# Designing a minibinder against the regulator of nucleoside diphosphate kinase

Our target was the bacterial regulator of nucleoside diphosphate kinase.

Target sequence: MYASTVKKLHDLSAIHLGEGDLERLREVVDRHAAGRDAAAAAQLEAELDRAVILPAGALPRDLVAMGSRVVFEDETGKRRDVQLVYPWEADPPRGRISVLAPVGAALLGLSVGQSIDWPLPGGRNAALTIVAVAQDGGSNDMNPLAD

Starting binder: REEEFEEYRREAEELYRQLREAGIDEDAIRWIQLSYQDPAEVLEKFKKYAREGRLDEFLREVRPR

Predicted structure:
């Protein structure tokens, strides 16, 4: 069960979010509350219910937030460079990973140097370590189409 | 919720099994495991390309450039 294996962070930590991200993530939860995404959406909802909301630009530079570009390393030493995005912005071949995808859910709220042991569908765990985070220059939802 | 998680898990297991049987490398399979929200959609795409002998195109569409 994903809820029992969620993030191996200090179990007292609330995630930090920008105020616009909270609203959009609530919409993600509502839109995905049923069907194949329901478990991921329920997990996200639990994180949102206890999130600390910060003004735009107040997030620590090393904290993974929506829009962050993240370099993480897996248990084999392989590094991957992704951007954490909302589901409607997902484009995995370009490294744009939905917050509801397995690695997306695991990354939200981690900081550089932290690791998480994340169960993947199919019975294998992913041991992921955050190597670097860069904050996105802002979410862009006026023209979602990007050529 | 537990039932939906189990269905997701079974769909994911079936996807990865078929990818391995087709000889797709473990690095690509790992990327798909980590990065795709819906394993059933990926499986459907895989089957389409596999029937047509176009797995190189499947891989170009799912793994990072």
């Amino acid at each position: 069960m994903y809820a029992s294996t969620v993030k191996k962070l200090h179990d007292l930590s609330a995630i930090h979010l920008g105020e616009g991200d909270l609203e959009r993530l609530r919409e993600v939860v509502d839109r995905h509350a049923a069907g194949r995404d329901a478990a991921a959406a329920a997990q996200l909802e639990a994180e949102l219910d206890r999130a600390v909301i910060l003004p735009a630009g107040a997030l620590p530079r090393d904290l993974v937030a929506m829009g962050s570009r993240v370099v993480f390393e897996d248990e084999t030493g392989k590094r991957r460079d992704v951007q954490l995005v909302y589901p409607w912005e997902a484009d995995p071949p370009r490294g744009r990973i939905s917050v509801l995808a397995p690695v997306g859910a695991a990354l939200l709220g981690l900081s550089v140097g932290q690791s998480i042991d994340w169960p993947l569908p199919g019975g294998r765990n992913a041991a992921l370590t955050i190597v670097a985070v860069a904050q996105d220059g802002g979410s862009n939802d006026m023209n979602p189409l990007a050529d | 919720r537990e039932e939906e998680f189990e269905e997701y898990r079974r769909e994911a297991e079936e996807l990865y099994r078929q990818l391995r049987e087709a000889g797709i490398d473990e690095d690509a399979i790992r990327w798909i495991q980590l990065s795709y929200q819906d394993p059933a959609e990926v499986l459907e795409k895989f089957k389409k390309y596999a029937r047509e002998g176009r797995l190189d195109e499947f891989l170009r569409e799912v793994r990072p450039r």

Every structure and outcome here came from a model's prediction, and none was measured in an experiment.

## Candidate 1: W31F

We began with W31F, which scored far below the starting design. Trp31, in the binder's second helix, had rested against the target's Arg80, Val82, Pro92 and Ile97. With phenylalanine, the binder could not be placed reliably. Perhaps the smaller ring covered too little of that largely nonpolar patch.

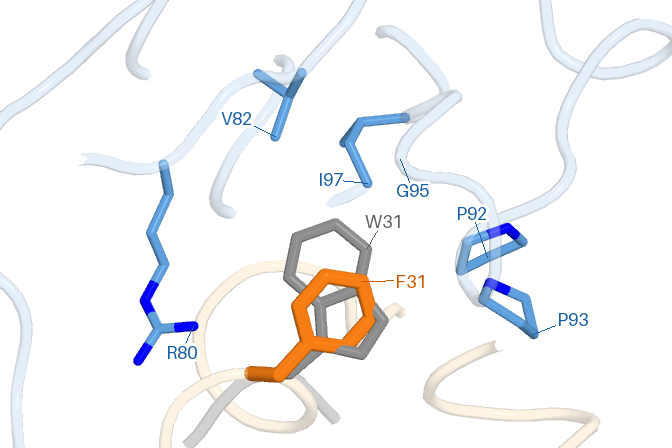
W31F, with the old side chain gray, the new one orange, and target residues including Arg80, Val82, Pro92 and Ile97 blue. Only one of the repeated predictions is pictured each time, with dashes for its possible hydrogen bonds; the text follows the consensus of the predictions, so the two can differ.

## Candidate 2: R63A

R63A brought a large predicted loss. Arg63, in the binder's tail, had only grazed the target's Pro93, yet the alanine variant had no dependable binding arrangement. So faint a contact did not explain the result.

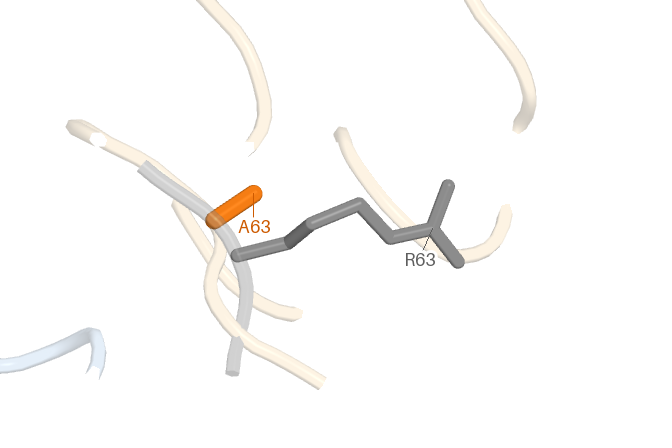
R63A laid onto the earlier design's pose, with no target residue close enough to draw.

## Candidate 3: E61I+R63W

The pair E61I+R63W was predicted to be severely damaging. The binder's Glu61, in the fourth helix, and Arg63 had each just brushed the target's Pro93. Replacing both charges with hydrophobic groups left the binder's placement uncertain, and we could not blame either change alone.

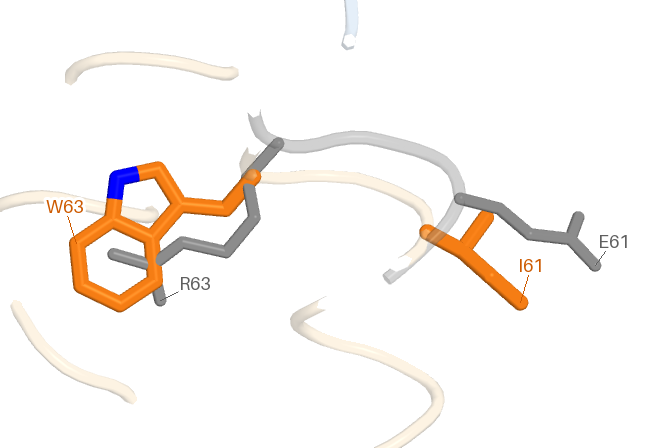
E61I+R63W, with no target residue near enough to show.

## Candidate 4: D27N+V62S

D27N+V62S scored far below the start, which remained the best design so far. In the binder's second helix, Asp27 had formed salt bridges with the target's Lys78 and Arg80, while Val62, in its fourth, hardly reached target Pro93. No convincing complex emerged afterward. Losing the negative charge was a plausible cause, though never isolated.

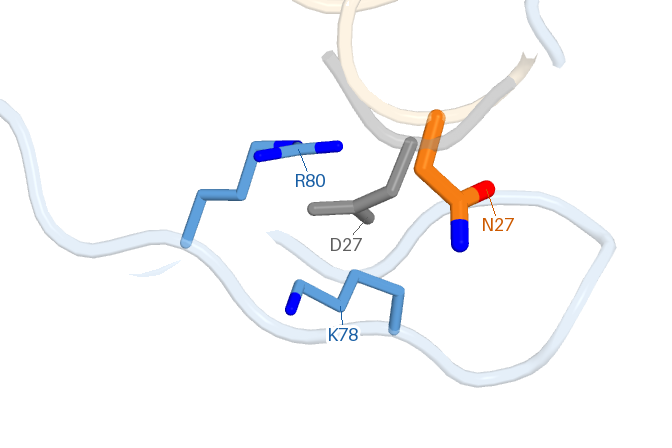
D27N laid onto the earlier design's pose, beside target Lys78 and Arg80.

## Candidate 5: E2W

E2W was predicted to be advantageous, and it became the best design so far. Neither glutamate nor tryptophan at this first-helix position held a steady contact with the target. Farther along the helix, Tyr16 newly leaned on the target's Pro121, so the benefit may have been indirect.

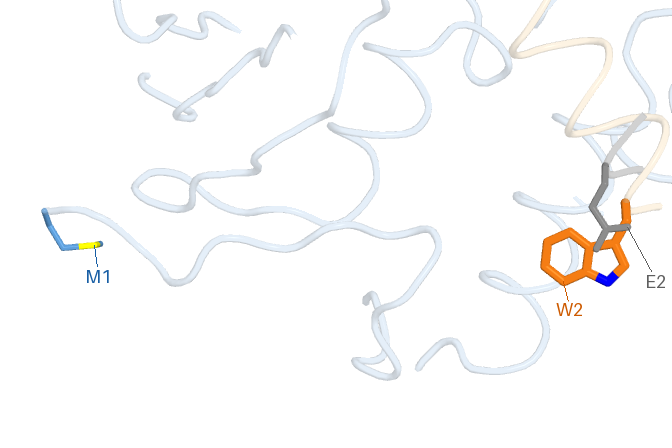
E2W, shown with target Met1.

## Candidate 6: S35A

S35A was predicted to be tolerated, scoring about level with the best design so far, and was not kept. In the second helix, alanine skimmed the target's Pro92, Ile97, Ala101 and Val103 just as serine had. The hydroxyl apparently mattered little in these nonpolar surroundings.

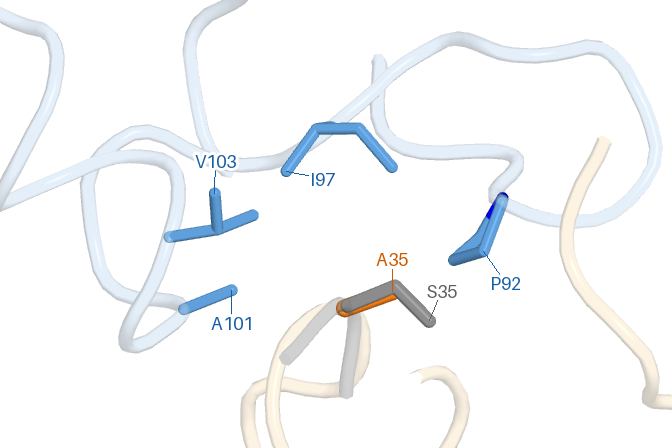
S35A among target Pro92, Ile97, Ala101 and Val103.

## Candidate 7: S35L

With S35L, the design was expected to be a much weaker binder. Leucine pressed against the target's Ile97, which serine had only skimmed. Meanwhile, the binder's Trp31 traded target Pro92 and Ile97 for Phe72, and its Asp27 approached the like-charged target Asp74. The added bulk may have disturbed the seating of the helix.

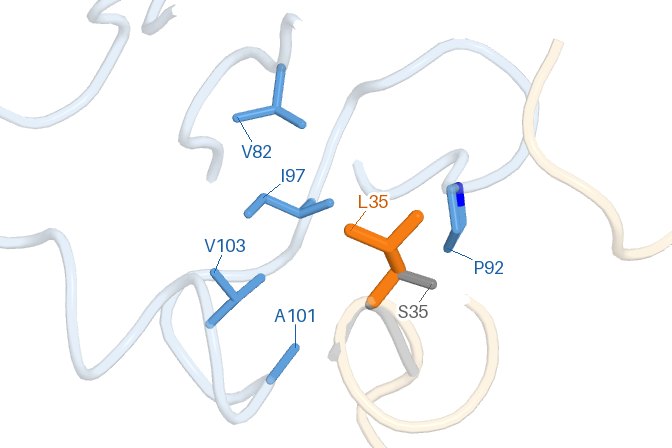
S35L with target Val82, Pro92, Ile97, Ala101 and Val103.

## Candidate 8: F5M+S35L

F5M+S35L scored far below the best design so far. In the first helix, methionine lay against the target's Met1 and Ala39, where Phe5 had only grazed Ala39. Binder Leu35 again met target Ile97, while binder Trp31 lost target Val82, Pro92 and Ile97. Since leucine alone had fared similarly, it was the likelier culprit.

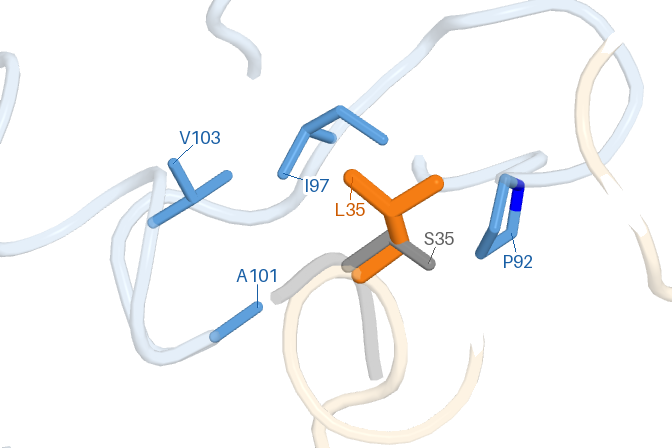
S35L from this pair, with target Pro92, Ile97, Ala101 and Val103.

## Candidate 9: Q33L

Q33L gave a predicted gain and was carried forward with E2W. In the second helix, Gln33 had touched the target's Leu120 and hydrogen-bonded to its Arg124. Leucine gave up that bond but covered both Leu120 and Pro121, probably a better match for this hydrophobic loop segment.

Notice that binder Trp31 lost target Pro92 and Ile97 here too, and binder Asp27 again neared target Asp74. Those shifts alone therefore could not explain the S35L result.

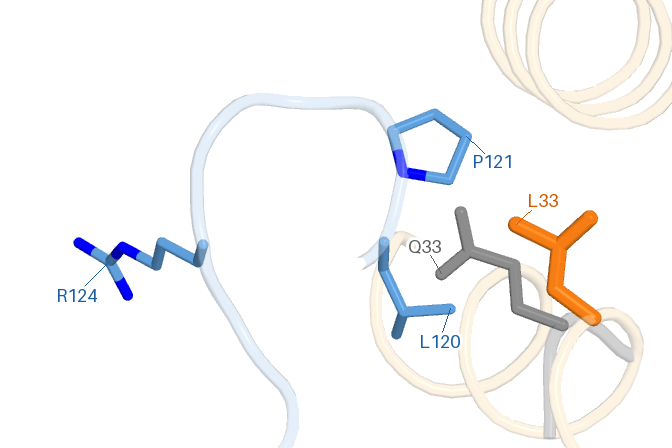
Q33L beside target Leu120, Pro121 and Arg124.

## Candidate 10: R9K

R9K left the prediction essentially unchanged and was not retained. This first-helix swap preserved the positive charge, and neither side chain engaged the target consistently.

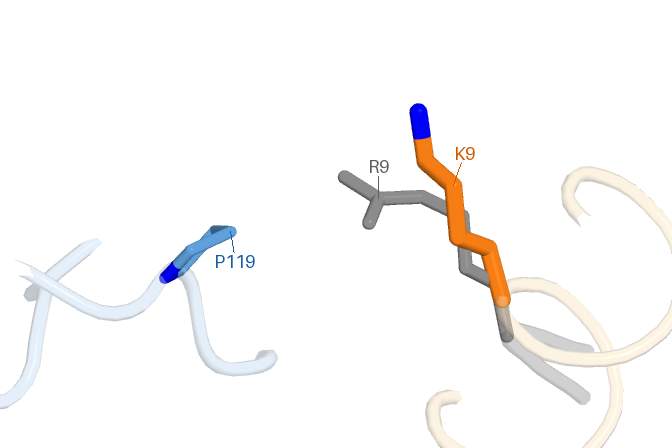
R9K, shown with target Pro119.

## Candidate 11: Q37W

Q37W was predicted to be damaging. Gln37, in the loop after the binder's second helix, had hydrogen-bonded to the target's Asp37 and Ser98 and rested on its Leu100 and Ala101. Tryptophan kept the Asp37 bond and spread across target Pro87, Ala90, Ser98 and Leu100. However, the Ser98 bond disappeared, and the broader contact apparently did not mean a better fit.

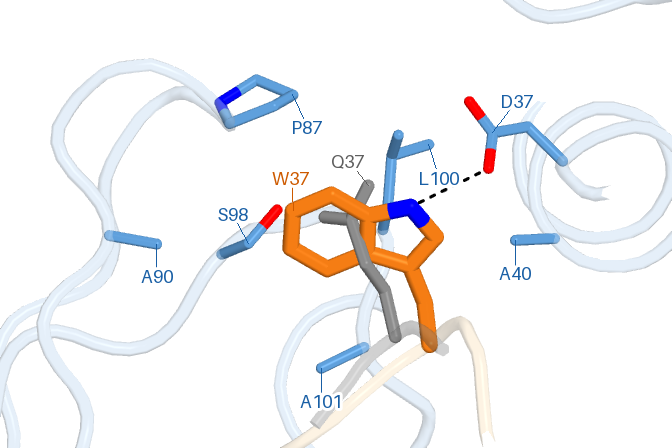
Q37W with target Asp37, Pro87, Ala90, Ser98, Leu100 and Ala101.

## Candidate 12: Q37P+E41R

Q37P+E41R scored above the best design so far, and both changes were kept. Proline gave up glutamine's hydrogen bonds and nestled against the target's Asp37, Leu100 and Ala101. In the third helix, Glu41 had lacked a steady partner, and arginine now sat near the target's Arg36, normally an unfavorable pairing. Binder Glu11 also lost its salt bridge to that residue. Proline may have compensated by stiffening the loop, but neither change was tested alone.

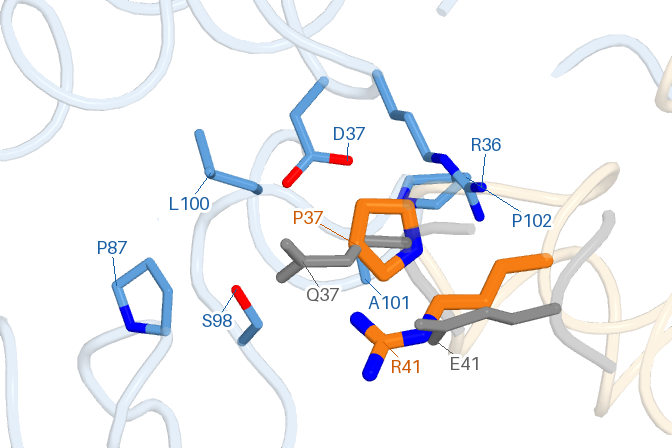
Q37P+E41R with target residues including Arg36, Asp37, Leu100 and Ala101.

## Candidate 13: Y8L+D38F

Y8L+D38F produced a predicted loss. In the first helix, leucine settled on the target's Ala39, which tyrosine had only brushed. In the binder's loop, Phe38 touched target Asp37 but forfeited aspartate's salt bridge with target Arg36. That may have been the cost, even though binder Arg41 gained a bridge to target Asp37, but the two changes were not separated.

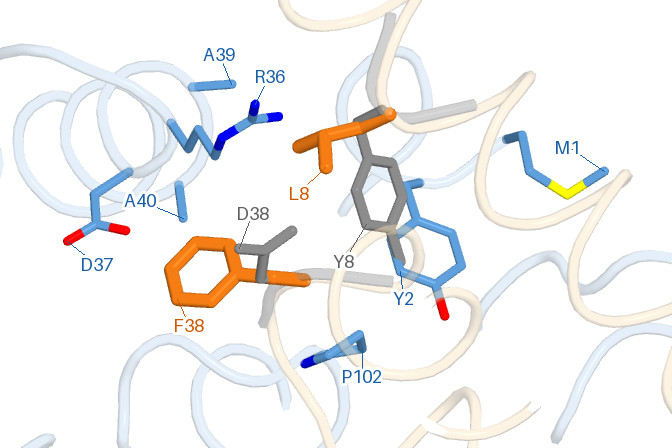
Y8L+D38F with target residues including Arg36, Asp37, Ala39 and Pro102.

## Candidate 14: P37F

The P37F variant was expected to be a weaker binder. Phenylalanine kept proline's contacts with the target's Asp37 and Leu100 and exchanged Ala101 for Ser98, while binder Glu4 lost target Ala39. Together with Q37W, this suggested that aromatic bulk suited the loop poorly.

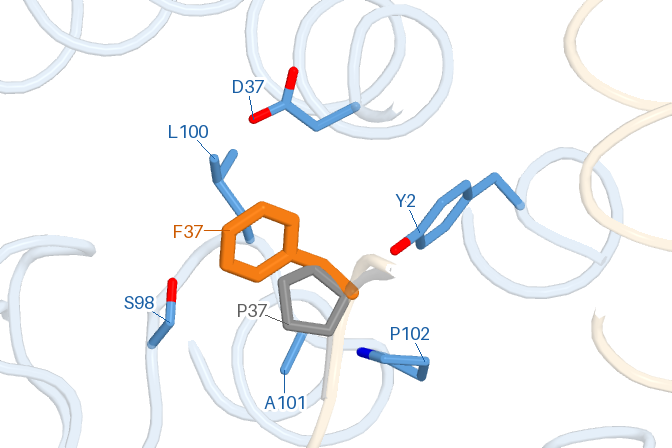
P37F near target Asp37, Ser98, Leu100 and Ala101.

## Candidate 15: R63A

R63A came up again and this time scored about the same as the best design so far, so it was not adopted. Both arginine and alanine made only glancing contact with the target's Pro93. Recall its large predicted cost in the starting design: perhaps the improved binder was less sensitive to changes in its tail.

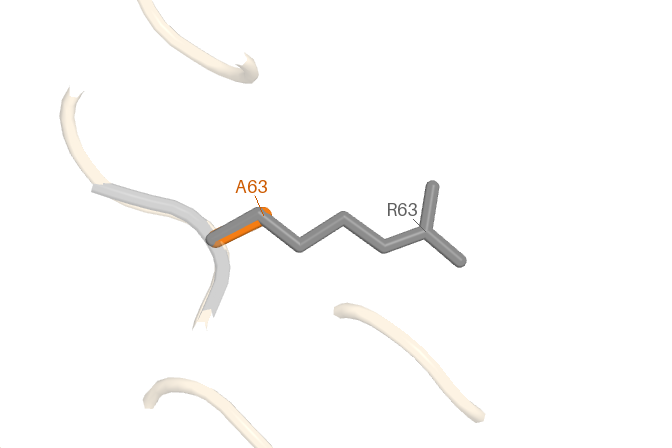
R63A, with no target residue within drawing distance.

## Candidate 16: S35F

S35F scored below the best design so far. Where serine had touched lightly, phenylalanine pressed on the target's Phe72, Val82, Ile97 and Val103. Binder Trp31 left target Val82 and picked up Asp74 and Leu128. As with leucine, a large side chain here seemed to compete with the tryptophan one helical turn away.

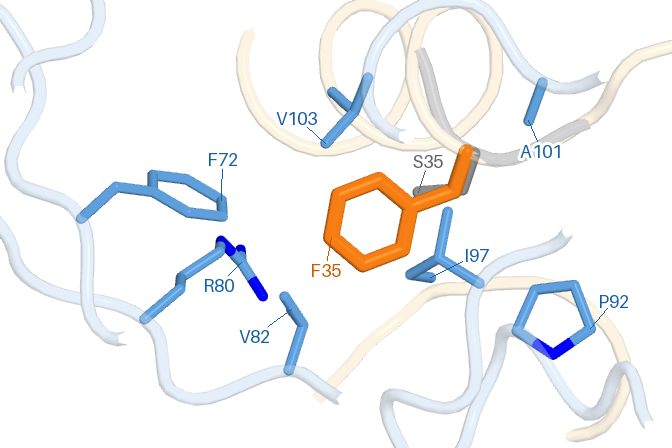
S35F among target residues including Phe72, Val82, Ile97 and Val103.

## Candidate 17: R30N

R30N was predicted to be neutral and was not kept. In the second helix, Arg30 had made a salt bridge with the target's Glu75, touched its Leu120 and hydrogen-bonded to the backbone of its Arg124 and Asn125. Asparagine retained only the Leu120 contact. Relief from Arg124's nearby positive charge may have offset the lost bonds.

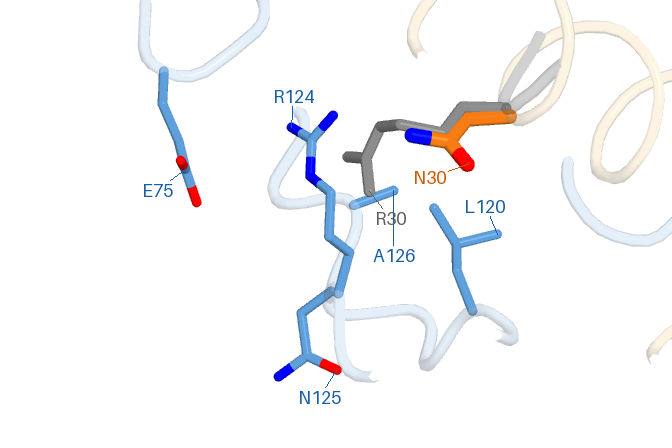
R30N with target Glu75, Leu120, Arg124, Asn125 and Ala126.

## Candidate 18: E4M

For E4M, the prediction was a loss. Glu4, in the first helix, had lain against the target's Ala38 and Ala39, whereas methionine reached only Ala39. The narrower contact was at best a partial explanation.

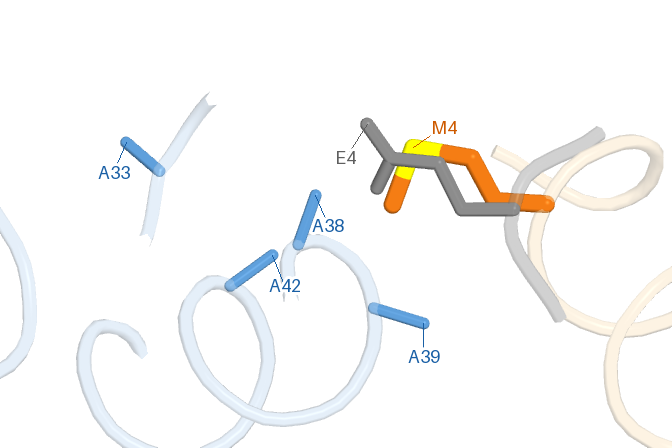
E4M beside target Ala33, Ala38, Ala39 and Ala42.

## Candidate 19: R30D+P37Y

R30D+P37Y was predicted to be damaging. Binder Asp30 kept target Leu120 and gained a salt bridge with Arg124, but lost arginine's bridge to Glu75 and its backbone hydrogen bonds. Binder Tyr37 met target Asp37, Ser98 and Leu100, losing Ala101 as phenylalanine had. The result fitted our earlier aromatic changes there, though aspartate could also have contributed.

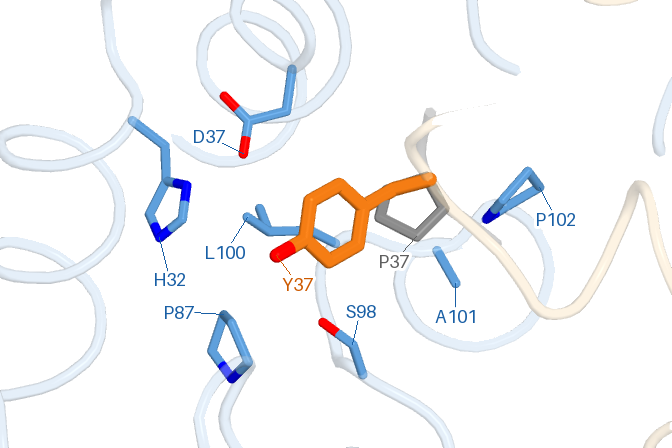
P37Y with target residues including Asp37, Ser98, Leu100 and Ala101.

## What the predictions favored

The overall best was candidate 12, carrying E2W+Q33L+Q37P+E41R. It scored far above the start, and its interface was predicted with confidence.

Final binder: RWEEFEEYRREAEELYRQLREAGIDEDAIRWILLSYPDPARVLEKFKKYAREGRLDEFLREVRPR

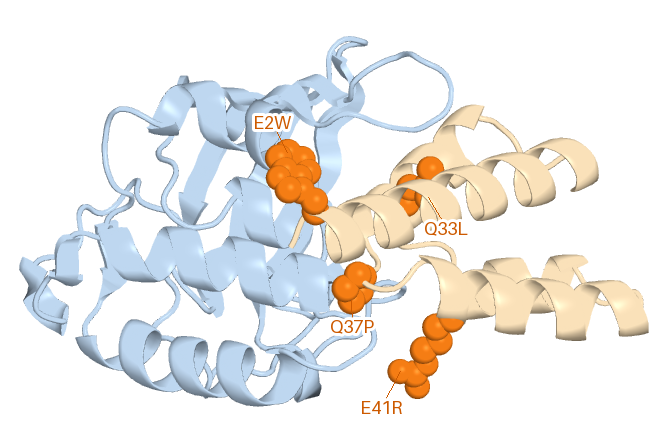
The whole final complex, with the target pale blue, the binder pale orange and the side chains that differ from the start as orange spheres.

So what did this target want? The predictions favored a hydrophobic face on the binder's second helix. That meant tryptophan at 31 against target Phe72, Arg80, Val82 and Val103, and leucine at 33 against target Leu120 and Pro121. Binder Leu34, never varied, lay on target Trp118, Leu120 and Ala126 and made a backbone hydrogen bond with Val103. Position 35 did best when small, as serine or alanine.

Around that face, the favored design kept acidic side chains at binder 27, facing target Lys78 and Arg80, and at binder 38, facing target Arg36, though each was changed only within a pair. Proline at binder 37 was favored together with arginine at 41, and tryptophan at 2 helped without a steady contact of its own. Position 30 accepted either arginine or asparagine.

The predictions argued against shrinking binder Trp31 to phenylalanine, adding bulk at 35, placing aromatic rings at 37 and swapping Glu4 for methionine. Extra hydrophobic contact seemed to pay only where the side chain fitted the available space.